Q: How does a small protein grip a site that combines a strand's backbone, greasy side chains and charged helical surfaces? That is the problem facing a 71-residue minibinder against a RelE/ParE family toxin from a type II toxin-antitoxin system of Mobiluncus mulieris.

The target is: MSWEIIFSDEVAAWYQGLDLKTMNKADAVLSLLAEKGNQLRMPHSKALGSGLYELRFDANRVSHRITYVFEPVAKVITLTAFRKQRQNERQEIERARRVQERYLRAREEGKRDD

The starting binder is: QFYTFKELFSALFKRFGIGPEEGFQLAKELLKEIKKDDEDDEEDEEARKAYLKNAKEMLKEFKEEEERRRQ

The two are predicted to dock like this:
Amino acid sequence: MSWEIIFSDEVAAWYQGLDLKTMNKADAVLSLLAEKGNQLRMPHSKALGSGLYELRFDANRVSHRITYVFEPVAKVITLTAFRKQRQNERQEIERARRVQERYLRAREEGKRDD
Amino acid sequence: QFYTFKELFSALFKRFGIGPEEGFQLAKELLKEIKKDDEDDEEDEEARKAYLKNAKEMLKEFKEEEERRRQ
Repeated sequence: MSWEIIFSDEVAAWYQGLDLKTMNKADAVLSLLAEKGNQLRMPHSKALGSGLYELRFDANRVSHRITYVFEPVAKVITLTAFRKQRQNERQEIERARRVQERYLRAREEGKRDD
Repeated sequence: QFYTFKELFSALFKRFGIGPEEGFQLAKELLKEIKKDDEDDEEDEEARKAYLKNAKEMLKEFKEEEERRRQ
């Protein structure tokens, strides 16, 4: 076990709402991410630029995406989860970038509180 | 609030009253269904193997934690 995967409130709620078969498929891809970390590549992971990544899997004819970033030491911080559709992908990636920016800002504020 | 994947996975089995061993056996049965659909997809097989490895480690850790709490 090399990488710790941390779920945001959004991703945790998404995960807990999955049916069992979809959850089992998500567990498999999440386990691979935990094993490979930043070495995970297509088709399971795609770099979106600026340190943002998306985890990818299909279940029940639905394409799922989970966006995430890497943190030291060997951590994956998940940010958003969405179902990919041709019309929504750009908007969801933009939303994930805004969530990423909020996360990074909060982390910087936390550093100043020591 | 942030949650670890391990915490959420383990909590699911506790909520349904399924022990970790029963949960592991259920996961193995579900993976057989997925394997039928992924016969020619080497990358899906890699994910399935990672899942089983991870599930075994979590089961082992869960058993050790439960023994400590019983003492």

A: It needs to cover nonpolar surface while giving polar groups partners. Every structure and outcome here is a computed prediction, with no binding measured.

Q: The first round puts valine in place of binder Phe5 and asparagine in place of Tyr51. Phe5 touches target Ile5, Phe7, Tyr15, Asp27 and Leu30; Tyr51 meets target Asn24, Asp27 and Ala28. What happens?

A: Predicted affinity falls sharply, and no reliable binding arrangement emerges. Valine may be too short for that largely hydrophobic patch, though either replacement could be responsible.

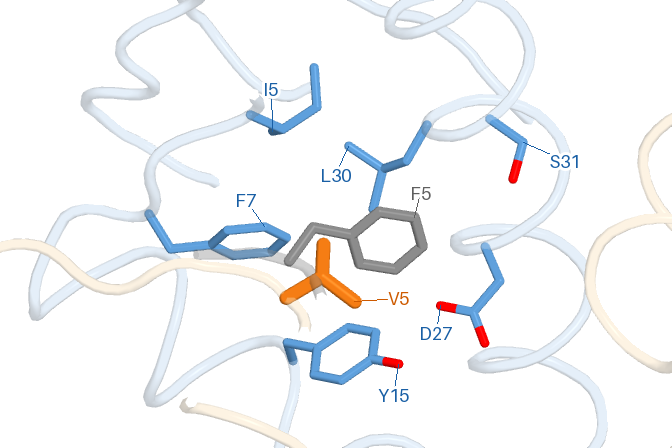
Valine in place of Phe5, with the old side chain gray, the new orange, and target residues including Phe7, Tyr15 and Leu30 blue. Dashes in these pictures mark polar contacts in a single prediction; only those that persist from model to model count as bonds in the text.

Q: What about tryptophan in place of Tyr3, methionine in place of Leu8 and glycine in place of Asp38? Tyr3 contacts target Phe7, Asp9 and Ala12, Leu8 meets target Phe7, Ala12 and Tyr15, and Asp38 grazes target Lys25.

A: Predicted affinity is essentially unchanged, so the parent sequence, the best so far, stays. Trp3 keeps the backbone hydrogen bond to target Phe7, Met8 adds target Gln16, and Gly38 has no lasting partner. Small gains and losses may cancel.

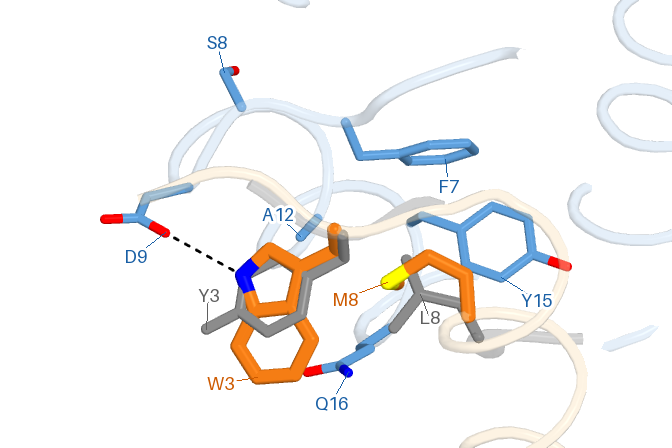
Tryptophan in place of Tyr3 and methionine in place of Leu8, near target Phe7, Asp9 and Gln16.

Q: And leucine in place of Phe5, tryptophan in place of Leu12 and tryptophan in place of Ala47? Beyond Phe5's patch, Leu12 touches target Met23, and Ala47 target Ala28 and Leu32.

A: This is expected to hurt. The binder's placement becomes uncertain, perhaps through losing Phe5's ring or crowding by the tryptophans.

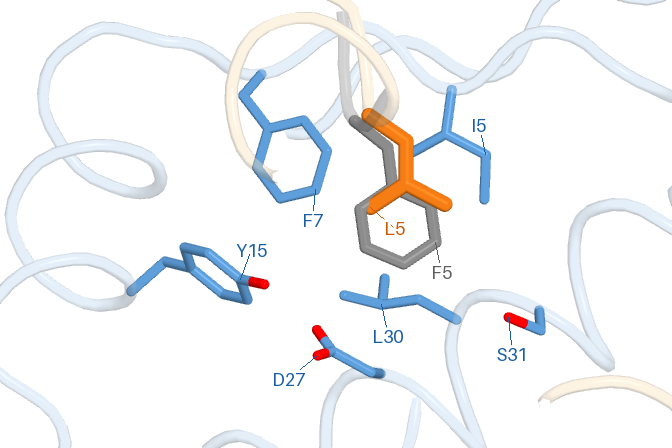
Leucine in place of Phe5, near target Phe7, Tyr15 and Leu30.

Q: Suppose tryptophan in place of Ala47 comes with asparagine in place of Ala50, which rests against target Ser31 and Leu32?

A: Predicted affinity falls steeply, with no dependable complex. Both alanines face a target helix, probably leaving little room for larger groups.

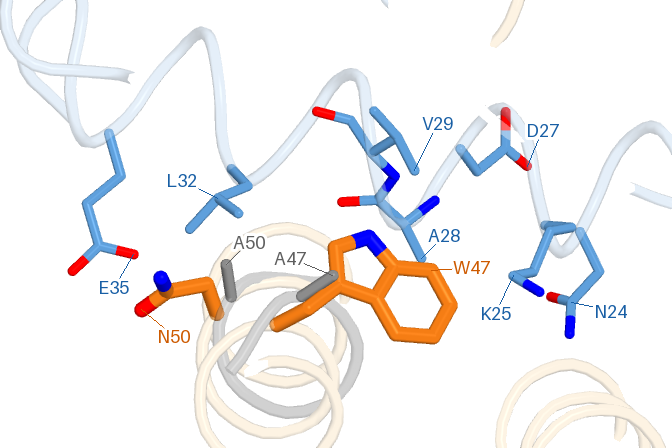
Tryptophan in place of Ala47 and asparagine in place of Ala50, overlaid on the parent pose near target Ala28 and Leu32.

Q: Next come alanine in place of Phe5, asparagine in place of Ala27 and valine in place of Ala47. Binder Ala27 only brushes target Asn24. The result?

A: The combination is expected to hurt, and its position is unresolved. Removing the ring could leave a hollow, while branched valine could crowd target Ala28 and Leu32.

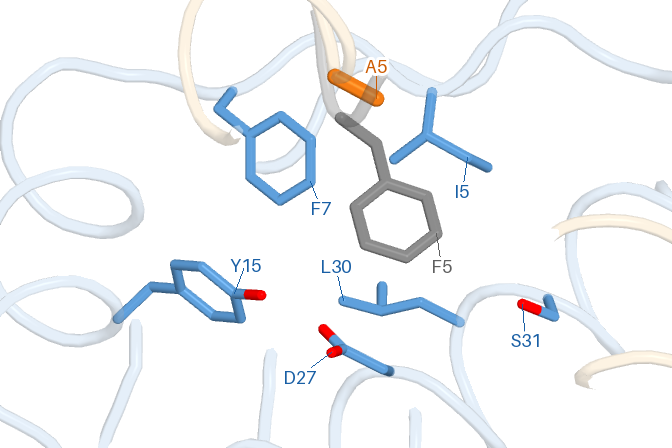
Alanine in place of Phe5, beside target Ile5, Phe7 and Leu30.

Q: How about phenylalanine in place of Leu8, by target Tyr15, and glycine in place of Ala47, by target Ala28?

A: Predicted affinity falls, without a trustworthy pose. The ring may fit poorly, or glycine may loosen the binder's helix and sacrifice a useful methyl contact.

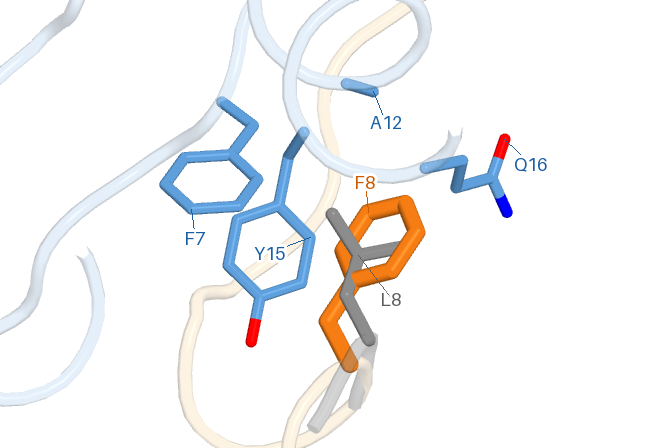
Phenylalanine in place of Leu8, near target Phe7, Ala12 and Tyr15.

Q: What of isoleucine in place of Leu31, which skims target Asn24, and glutamate in place of Ala50, against target Ser31 and Leu32?

A: They are expected to hurt badly. No clear arrangement appears, but glutamate plausibly brings excess bulk and an unwelcome charge near target Glu35.

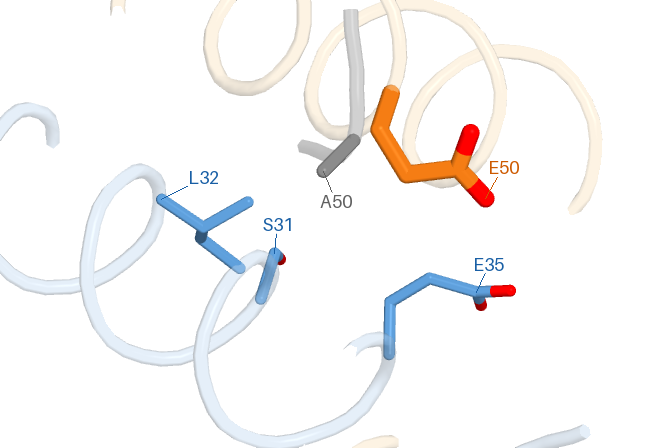
Glutamate in place of Ala50, near target Ser31, Leu32 and Glu35.

Q: Another round puts serine in place of Gln1 and glutamine in place of Tyr51. Gln1's backbone hydrogen-bonds to target Asp9, and Tyr51 to target Asn24. What follows?

A: Predicted affinity rises, making this the parent sequence. Both replacements preserve those bonds, and Gln51 still touches target Asp27 and Ala28. Binder Phe5 actually loses contacts, including its backbone bond to target Ile5, so the contacts leave the gain unexplained.

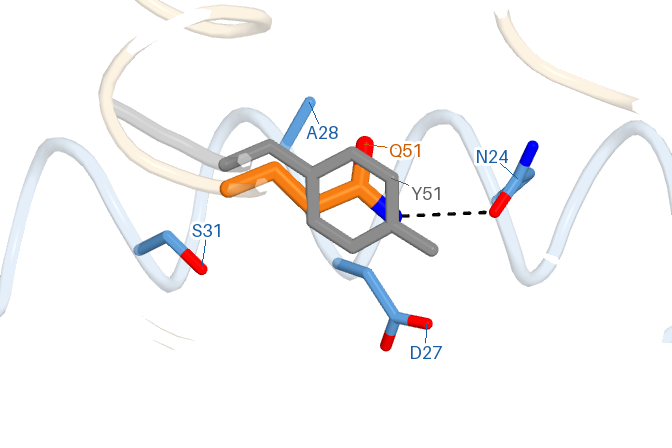
Glutamine in place of Tyr51, near target Asn24, Asp27 and Ala28.

Q: What about phenylalanine in place of Ala50, arginine in place of Lys53 and aspartate in place of Glu57? Only Ala50 steadily touches the target, at Ser31 and Leu32.

A: Predicted affinity falls a long way, and the binder cannot be placed reliably. Crowding at binder position 50 is again a reasonable suspect.

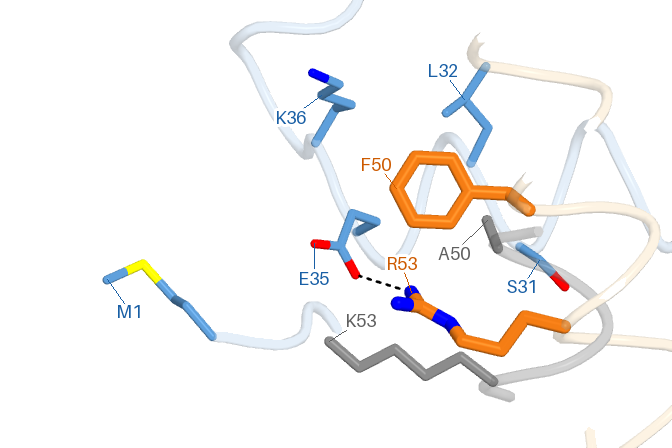
Phenylalanine in place of Ala50 and arginine in place of Lys53, near target Leu32, Glu35 and Lys36.

Q: And tryptophan in place of Tyr3, along target Phe7, Asp9 and Ala12, with histidine in place of Ala27, near target Asn24?

A: That pair is expected to hurt. Trp3 retains the hydrogen bonds but loses packing against target Phe7, while His27 merely grazes target Asn24 and Asp27. Tryptophan appeared in a neutral round earlier, so histidine or the changed parent may matter.

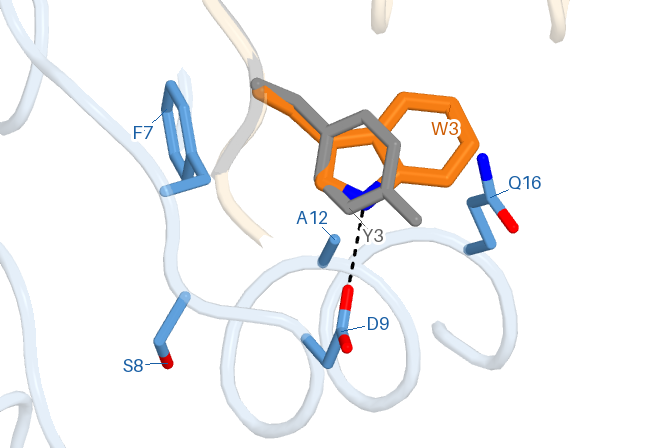
Tryptophan in place of Tyr3, beside target Phe7, Asp9 and Ala12.

Q: Now take glutamine in place of Ser1, lysine in place of Leu30 and isoleucine in place of Leu52. Ser1 bonds to target Asp9, Leu30 lies against target Leu20 and Asn24, and Leu52 lacks a regular partner.

A: Predicted affinity falls heavily, with no settled pose. Undoing the serine replacement may contribute, and lysine probably suits target Leu20's nonpolar surface poorly.

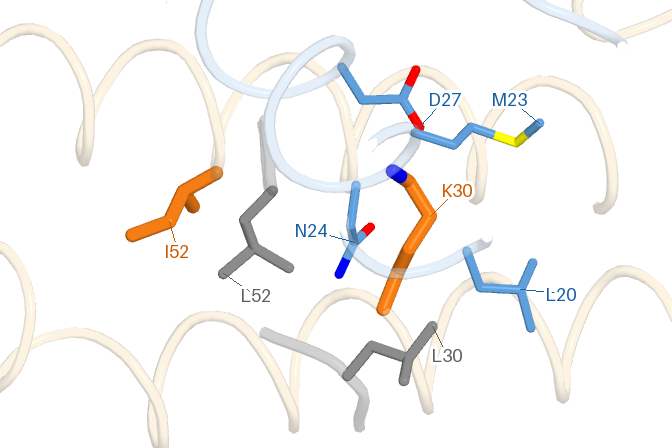
Lysine in place of Leu30 and isoleucine in place of Leu52, overlaid on the parent pose near target Leu20 and Asn24.

Q: What comes of tyrosine in place of Phe9 and methionine in place of Ala11? Phe9 touches target Tyr15 and Asp27; Ala11 hardly reaches target Gln16.

A: These are expected to help, and both join the parent sequence. Tyr9 trades that packing for a hydrogen bond to target Asp27, and Met11 lies against target Gln16. Binder Asp38 also gains a salt bridge to target Lys25. A hydroxyl for the carboxylate and methionine's longer reach could both contribute.

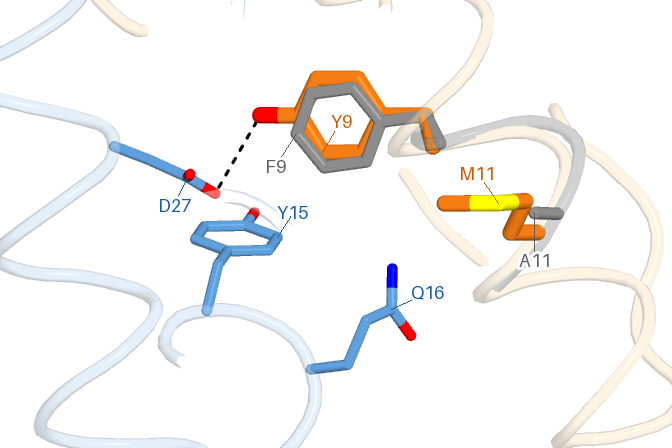
Tyrosine in place of Phe9 and methionine in place of Ala11, near target Tyr15, Gln16 and Asp27.

Q: Then tryptophan in place of Phe2, valine in place of Ile34 and aspartate in place of Glu45? Phe2 meets target Ile6, Ser8, Ile77 and Tyr103, Ile34 meets target Lys21, Asn24 and Lys25, and Glu45 makes no consistent contact.

A: Predicted affinity rises, and all three carry forward. Trp2 keeps those neighbours and adds target Phe7, while contacts at the other two positions are unchanged. The broader ring may cover more hydrophobic surface, though its effect is not isolated.

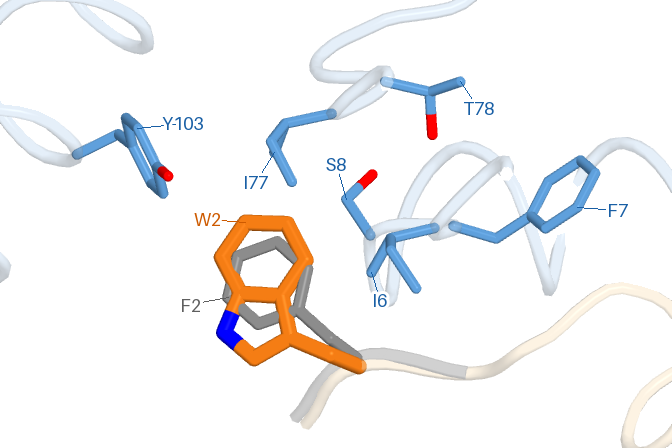
Tryptophan in place of Phe2, near target Ile6, Phe7, Ile77 and Tyr103.

Q: How do lysine in place of Arg15 and phenylalanine in place of Glu39 fare? Arg15 lies against target Gln16 and hydrogen-bonds to its backbone; Glu39 has no stable contact.

A: They are expected to hurt greatly. Lys15 scarcely reaches target Gln16, Phe39 finds no partner, and binder Asp37 loses its salt bridge to target Lys21. Arginine's longer reach may matter.

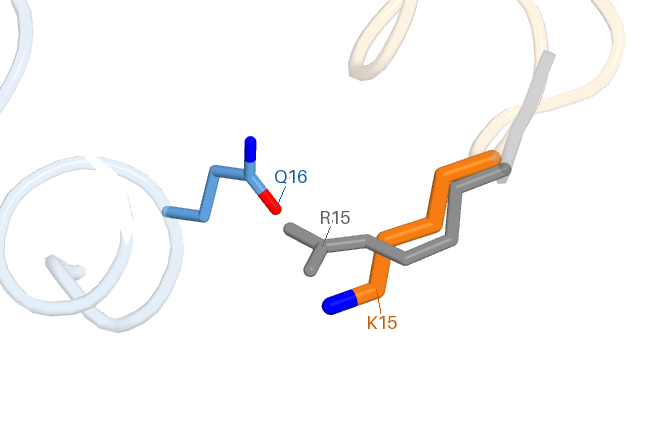
Lysine in place of Arg15, beside target Gln16.

Q: What if lysine in place of Arg15 accompanies proline in place of Asp44, which has no steady hold on the target?

A: Again predicted affinity falls sharply, now without a credible pose. Lysine may forfeit the bond to target Gln16, and proline may disturb the binder's third helix.

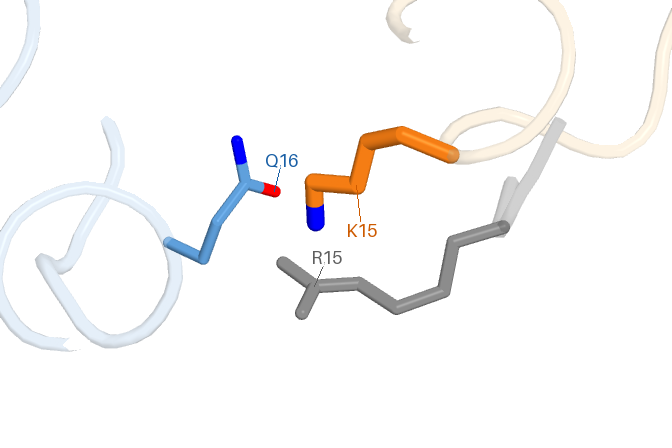
Lysine in place of Arg15, overlaid on the parent pose beside target Gln16.

Q: And phenylalanine in place of Glu39 with isoleucine in place of Glu66? Neither glutamate consistently touches the target.

A: This is expected to hurt severely, and the complex is unresolved. Direct contacts offer no explanation. Phe39 has now featured in two large losses, so the earlier one cannot be pinned on Lys15 alone.

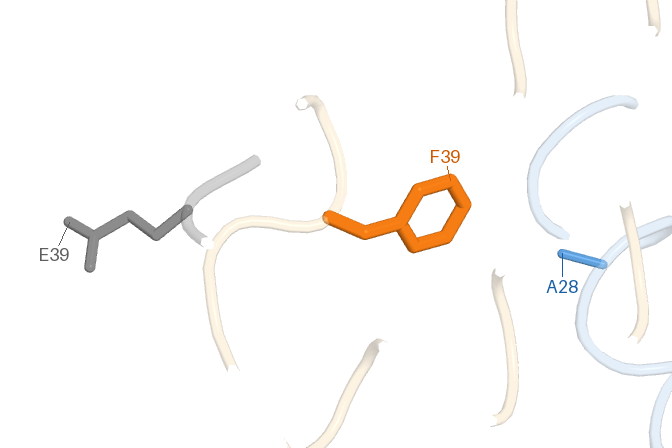
Phenylalanine in place of Glu39, overlaid on the parent pose with target Ala28.

Q: Which design comes out best overall?

A: The one carrying Ser1, Trp2, Tyr9, Met11, Val34, Asp45 and Gln51. Its predicted affinity is far above the start's, and its interface is confidently modelled.

Its sequence is: SWYTFKELYSMLFKRFGIGPEEGFQLAKELLKEVKKDDEDDEEDDEARKAQLKNAKEMLKEFKEEEERRRQ

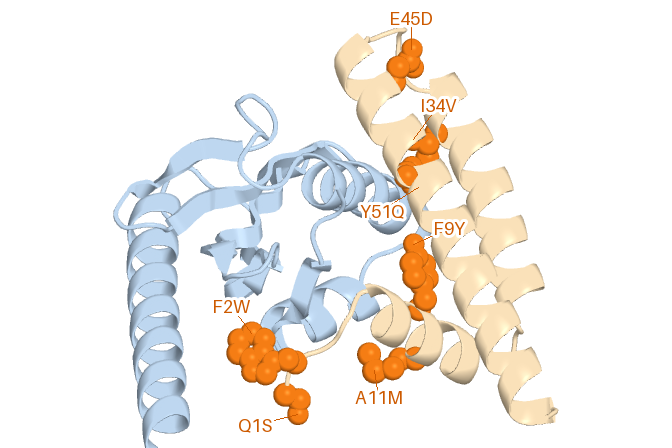
The whole final complex, with the target pale blue, the binder pale orange and side chains differing from the start as orange spheres.

Q: So what does this target want from a binder?

A: The predictions favor backbone bonds from binder positions 1 and 3 to target Asp9 and Phe7, a broad aromatic at 2, and nonpolar packing from binder Phe5, Leu8, Leu12, Leu30 and Val34. Binder Met11 and Arg15 engage target Gln16, while binder Tyr9 and Gln51 hydrogen-bond to target Asp27 and Asn24 respectively. Acidic residues at binder positions 37, 38 and 46 pair with target lysines, and alanines at 47 and 50 sit against target Leu32.

Although every round combines replacements, the predictions favor avoiding a smaller residue at binder position 5, bulk at 47 or 50, lysine at 15 or 30, and greasy replacements for the glutamates at 39 and 66.